# Fitting a minibinder to a lipocalin-like protein

The surface this binder covers belongs to a lipocalin-like domain-containing protein from Cytophagia. It is built from strands, loops and short helical stretches, with nonpolar side chains set among charged and polar ones.

Target sequence: MKTLQNYAYLLVMVLFLVNCKTASEPDPTPVNAPKPQLIAGTLNKSWLVTSIKLDGVEVINQTKPCAKDDLLVFSADKTYERNEGATKCQTKDAQVYEKGTWELATNDTELILNKTARFKLLEITGSTLRYSVVSVFGETRELTLQAQSN

Starting binder, 72 residues: DRMREVFEEALKNPEFKRLYLASIEEGDEDAFNEAYRMYLRAAGMDPNLTTEEQEEAFRRFARRYYLENFAQ

This is the structural model for those sequences.
Amino acid sequence: MKTLQNYAYLLVMVLFLVNCKTASEPDPTPVNAPKPQLIAGTLNKSWLVTSIKLDGVEVINQTKPCAKDDLLVFSADKTYERNEGATKCQTKDAQVYEKGTWELATNDTELILNKTARFKLLEITGSTLRYSVVSVFGETRELTLQAQSN
Amino acid sequence: DRMREVFEEALKNPEFKRLYLASIEEGDEDAFNEAYRMYLRAAGMDPNLTTEEQEEAFRRFARRYYLENFAQ
Repeated sequence: MKTLQNYAYLLVMVLFLVNCKTASEPDPTPVNAPKPQLIAGTLNKSWLVTSIKLDGVEVINQTKPCAKDDLLVFSADKTYERNEGATKCQTKDAQVYEKGTWELATNDTELILNKTARFKLLEITGSTLRYSVVSVFGETRELTLQAQSN
Repeated sequence: DRMREVFEEALKNPEFKRLYLASIEEGDEDAFNEAYRMYLRAAGMDPNLTTEEQEEAFRRFARRYYLENFAQ
């Protein structure tokens, strides 16, 4: 009877070990990865806009539905693109409707697009990118983006 | 102001100027939409992620600018 209990403990321990190793391998991205790697990954990384706040007021539902699946893609070579995702806002638009460069400045506190558009970097993790700017319309525009698979 | 600064830089592009003038002088809404997208790109904004209020602010500015600088 004691031998059967020992096998039961061994089976439980083996199941825990197998479950931990096969269930999910965490993304190897370090918690403290450099901000450029968090933004662009090792090759490129796609980001979906999930929130737009103007002067603290959420307005993403006031944008066209076709624009809500648009992607912002940062590449490790310091280029970026915007693409339409699954839907186009105009049928004549190219799938990729913007290309340019990106860089970080001011001790990685600012995101610069095309050497001219300067944003305050508010948050960057493996899954969340948030930045802000005072828009040409005089509003503080804050975007929150979520990392996308593929 | 910032709207005017970006607008005057965009006017250096002959295609933007053509679309802008067509939008006001001919009422060409397709020309307006393309000019507005070019303006947003020049401002560093996603041309697809704009609100109706922002578009109306641009329309008011663009019409006022026309009356001050092109209507003779």

Structures and outcomes alike are computed, with no experiment behind them. Each trial makes its substitutions in the binder that is currently the running best.

## Trial 1

It seems that leucine in place of Met3, with glutamine in place of Met45, is unfavorable to predicted binding. Position 3, in the first helix, lets go of target Val136, while loop position 45 keeps target Arg141 but loses Phe137. Binder Leu40 also leaves that ring, so thinner nonpolar cover is the likely cost.

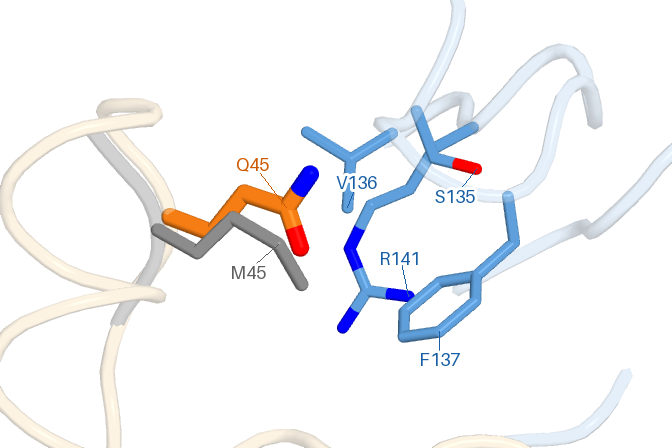
Glutamine (orange) in place of Met45 (gray), with target Ser135, Val136, Phe137 and Arg141 in blue. Here and below, any dashes link polar atoms that lie close in one sampled model; the text follows the consensus of the predictions, so the two can differ.

## Trial 2

With glycine in place of Ala43 and glutamine in place of Phe58, the binder is predicted to associate less readily than the running best. Ala43, in the third helix, rests against target Val136, which glycine hardly reaches. Position 58 only grazes target Phe137 either way, but binder Ala57 loses that contact. Either substitution could be responsible.

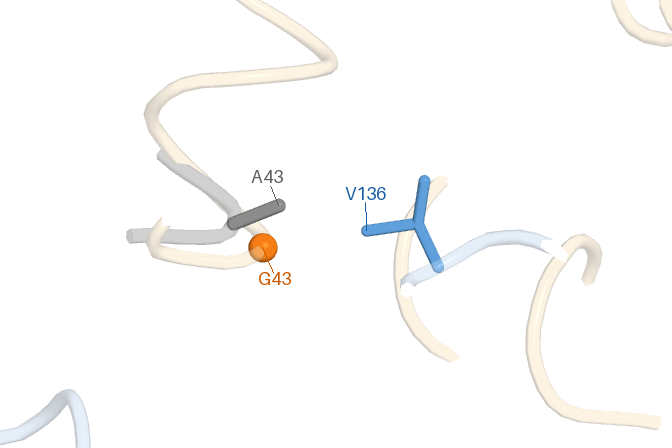
Glycine in place of Ala43, with target Val136.

## Trial 3

The model suggests that valine in place of Phe58 lowers affinity. In the fourth helix, valine meets target Phe137 more fully than phenylalanine did, yet binder Leu40 loses the ring. Phe58 may matter for holding its neighbors in position.

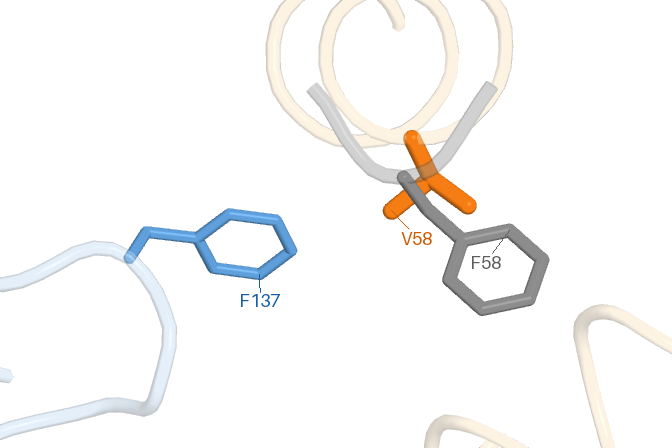
Valine in place of Phe58, with target Phe137.

## Trial 4

Alanine in place of Val6, together with proline in place of Gly44, appears very unfavorable to predicted binding. The variant cannot be placed reliably on the target. Val6 had touched target Val136, and Gly44 had skimmed target Arg82, Ala117 and Phe119. Proline may strain the loop after the third helix, though its effect is not isolated.

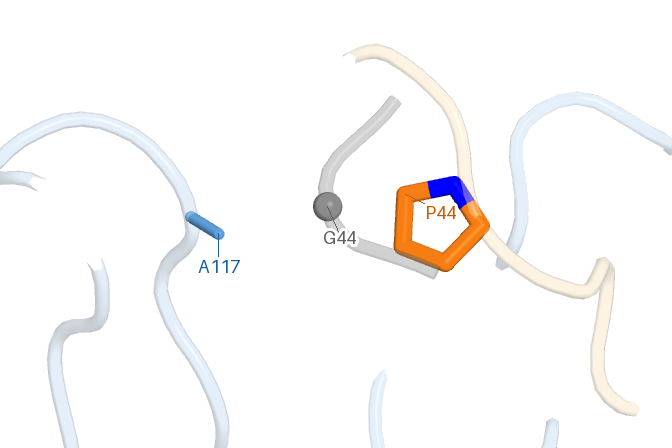
Proline in place of Gly44, laid onto the earlier design's pose, with target Ala117.

## Trial 5

With serine in place of Asp46, the binder is expected to associate about as readily as before. This loop aspartate forms a salt bridge with target Arg82 and a hydrogen bond to Tyr97, and serine gives up both. Relief from the like charge of target Asp70 may compensate, as may a new hydrogen bond from binder Arg41 to the target backbone. Asp46 stays.

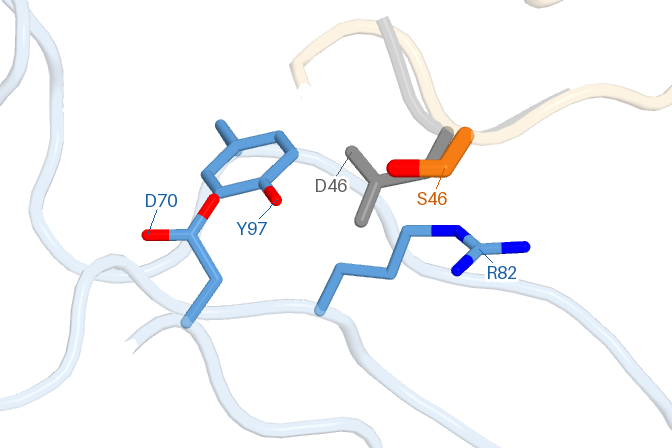
Serine in place of Asp46, with target Asp70, Arg82 and Tyr97.

## Trial 6

The model suggests that glutamate in place of Asn33, with histidine in place of Asn48, raises affinity. Position 33 has no lasting target contact in either form. In the loop, Asn48 hydrogen-bonds to target Asp70, Glu84 and Tyr97, whereas histidine keeps the Asp70 bond and lies against Tyr97. These contacts do not readily explain the gain. Both substitutions enter the running best.

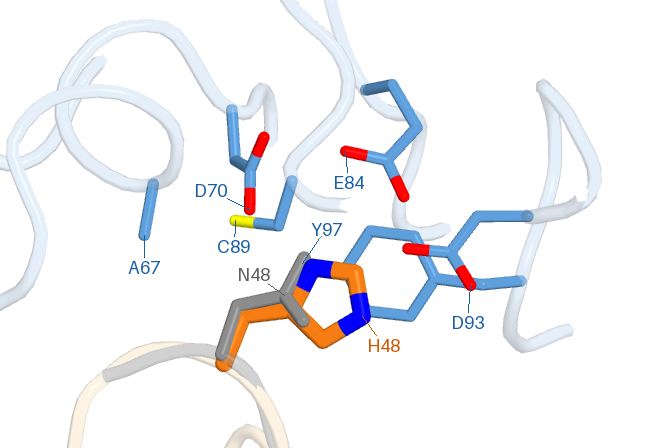
Histidine in place of Asn48, with target Asp70, Glu84, Cys89 and Tyr97.

## Trial 7

It seems that asparagine in place of Gln54 is inconsequential for predicted binding. The shorter amide, in the fourth helix, still touches target Phe137 and hydrogen-bonds to Glu139, although binder Thr51 slips off target Gln62. Gln54 is retained.

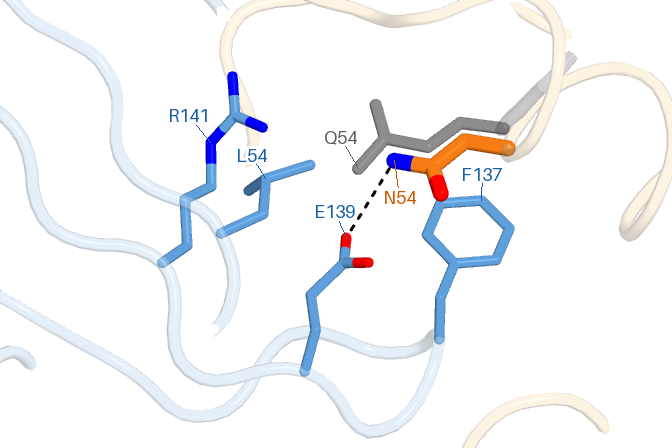
Asparagine in place of Gln54, with target Leu54, Phe137, Glu139 and Arg141.

## Trial 8

With isoleucine in place of Thr51 and aspartate in place of Glu52, the binder is predicted to associate more readily. Loop position 51 still meets target Val59 and Gln62, now with a larger nonpolar side chain that plausibly suits the valine. Position 52 loses a glancing contact with target Gln62, and binder Leu49 gains target Thr63. The pair is carried forward.

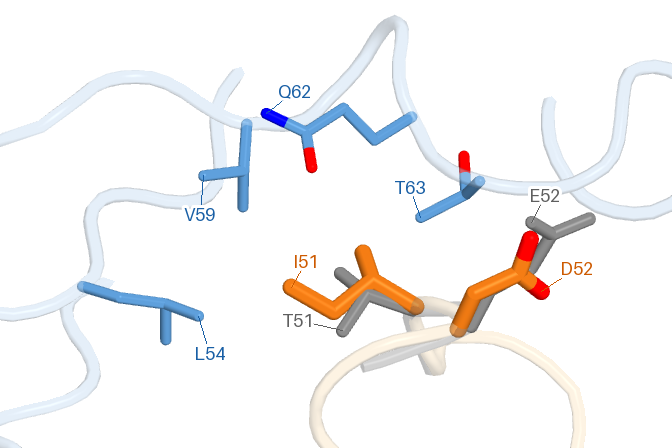
Isoleucine in place of Thr51 and aspartate in place of Glu52, with target Leu54, Val59, Gln62 and Thr63.

## Trial 9

The model suggests that aspartate in place of Arg2, with proline in place of Leu49, weakens binding. Position 2 largely withdraws from target Val136. Leu49 reaches from the loop to target Val49, Ile52, Thr63 and Ala67; proline loses Val49 and Ala67 while keeping the backbone hydrogen bond to target Arg141. The salt bridge from binder Arg37 to target Asp93 also goes.

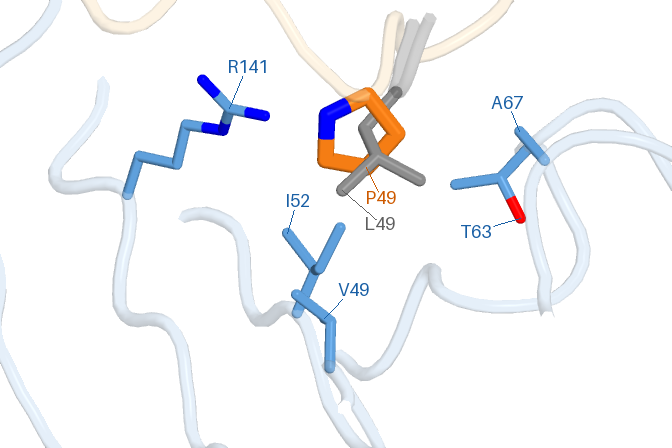
Proline in place of Leu49, with target Val49, Ile52, Thr63, Ala67 and Arg141.

## Trial 10

Isoleucine in place of Arg37, together with asparagine in place of Leu49, appears unfavorable to predicted binding. Isoleucine cannot form the third helix's salt bridge to target Asp93, and asparagine retains only target Ile52. Like proline, it probably fills this mostly nonpolar patch poorly, but neither replacement of Leu49 is tested alone.

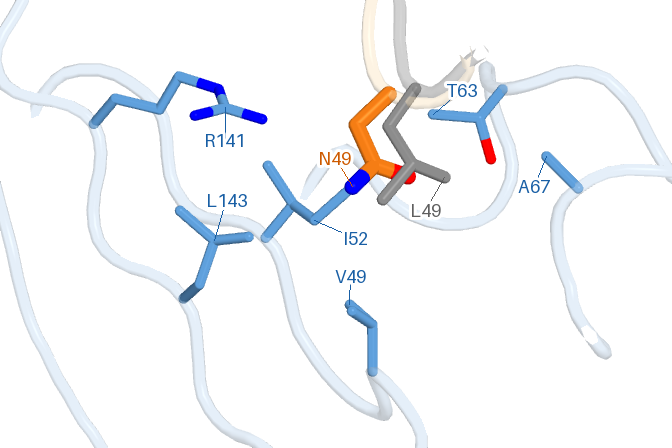
Asparagine in place of Leu49, with target Val49, Ile52, Thr63, Ala67 and Arg141.

## Trial 11

With leucine in place of Asp46 and valine in place of Ile51, the binder is predicted to associate far less readily. No dependable arrangement of the complex emerges. Since serine was tolerated at 46, nonpolar bulk beside target Arg82 is a likelier problem than the lost charge. Shortening the side chain against target Val59 may also contribute.

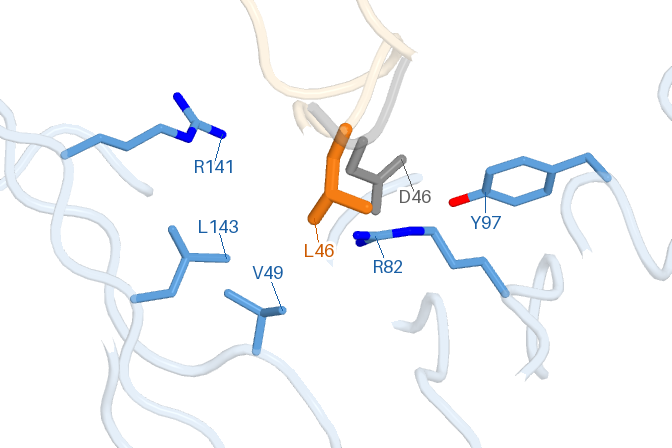
Leucine in place of Asp46, with target Arg82, Tyr97, Arg141 and Leu143.

## Trial 12

The model suggests that lysine in place of Ala57 increases affinity. This fourth-helix position keeps its contact with target Phe137 and adds a salt bridge to Glu139, a natural fit for a long aliphatic chain with a positive tip. Binder Tyr39 also gains the ring, and binder Glu33 hydrogen-bonds to target Gln90. Lys57 joins the running best.

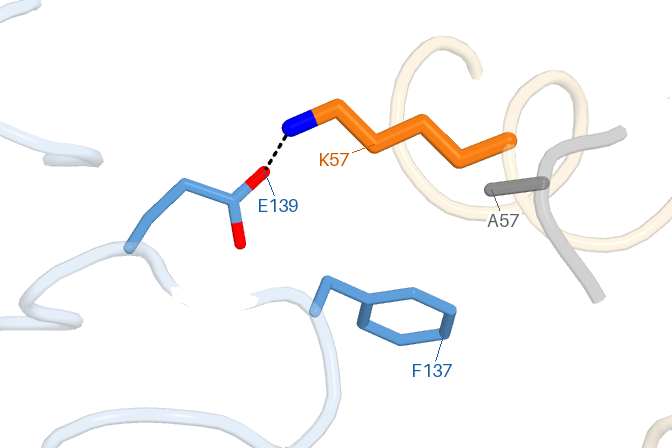
Lysine in place of Ala57, with target Phe137 and Glu139.

## Trial 13

It seems that leucine in place of Ala43 is unfavorable to predicted binding. Leucine still touches target Val136, but binder Tyr39 loses Val136 and Phe137, and binder Tyr36 loses Phe137. The extra bulk probably props the third helix away from this target loop.

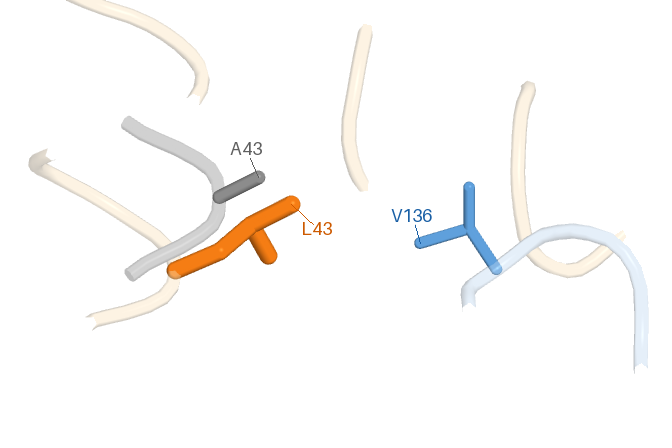
Leucine in place of Ala43, with target Val136.

## Trial 14

With phenylalanine in place of Gln54, the binder is expected to associate far less readily. The ring touches target Leu54, Ser135, Phe137 and Arg141, but cannot make glutamine's hydrogen bonds to target Glu139 and Arg141. Binder Glu53 also loses target Gln62. Given asparagine's tolerance here, the site seems to want a polar amide.

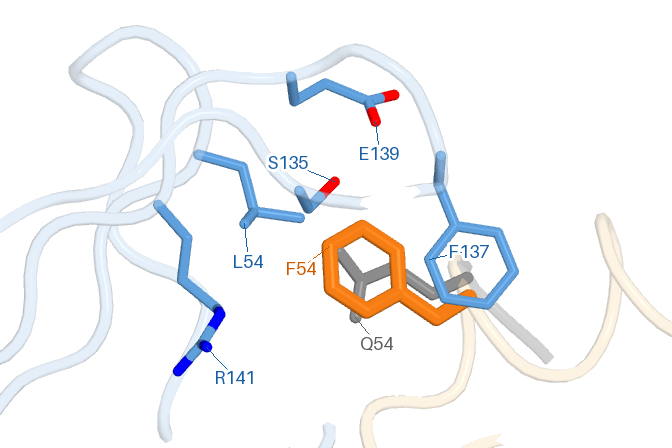
Phenylalanine in place of Gln54, with target Leu54, Ser135, Phe137, Glu139 and Arg141.

## Trial 15

The model suggests that leucine in place of Tyr39 lowers affinity. From the third helix, tyrosine spans target Val136 and Phe137, while leucine holds neither. Binder Leu40, Ala43 and Met45 lose contacts with that loop too, suggesting that the aromatic ring supports the whole cluster.

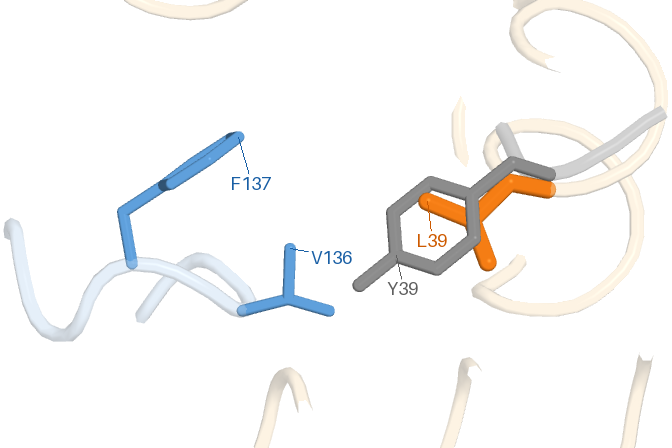
Leucine in place of Tyr39, with target Val136 and Phe137.

## Trial 16

Tryptophan in place of Glu34, with phenylalanine in place of Asp46, appears very unfavorable to predicted binding. Tryptophan touches target Lys92 but forfeits the salt bridge to it. Phenylalanine trades the polar bonds to target Arg82 and Tyr97 for contact with Leu72, Arg82 and Leu143, and the binder shifts on the target. Bulk at 46 is again a suspect, though again not isolated.

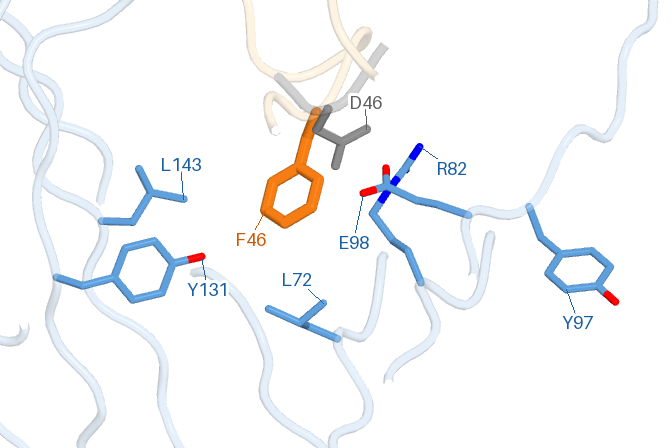
Phenylalanine in place of Asp46, with target Leu72, Arg82, Tyr97 and Leu143.

## Trial 17

With tryptophan in place of Met3 and leucine in place of Tyr36, the binder is predicted to associate far less readily. Both positions lose target Phe137, as does binder Tyr39, and binder Arg2 and Val6 come off target Val136. The first and third helices seem to loosen their shared grip on this loop.

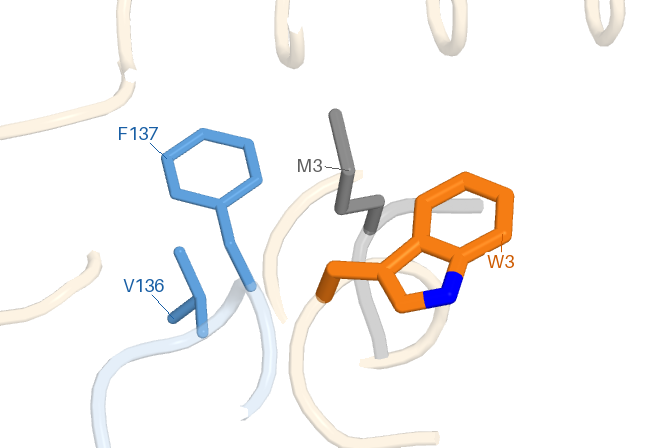
Tryptophan in place of Met3, with target Val136 and Phe137.

## The final design

The best design overall comes from trial 12 and carries Glu33, His48, Ile51, Asp52 and Lys57. Its modelled interface is confident, and it is predicted to bind far better than the starting design.

Final sequence: DRMREVFEEALKNPEFKRLYLASIEEGDEDAFEEAYRMYLRAAGMDPHLTIDEQEEKFRRFARRYYLENFAQ

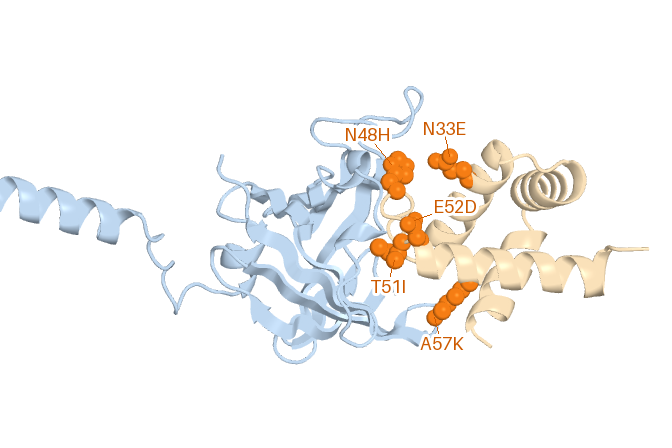
The whole final complex, with the target pale blue, the binder pale orange and side chains that differ from the start as orange spheres.

## What this target wants

The predictions favor a close nonpolar collar around target Val136 and Phe137, supplied by binder Met3, Val6, Tyr36, Tyr39, Leu40, Ala43 and Met45. Fit seems to matter more than size: an aromatic ring suits 39, alanine suits 43, and Phe58 is worth keeping behind them. Binder Leu49 and Ile51 cover a second patch around target Ile52 and Val59.

At the charged margins, the predictions favor an amide at binder position 54 and lysine at 57, both facing target Glu139, and a small polar residue at 46 beside target Arg82. Binder His48 lies against target Tyr97, while binder Glu33, Glu34 and Arg37 pair with target Lys64, Lys92 and Asp93, though their separate contributions are unknown.

The models argue against an aromatic ring at binder position 54 and leucine at 39 or 43. On the weaker evidence of paired substitutions, they also disfavor nonpolar bulk at 46, proline at 44, and proline or asparagine at 49.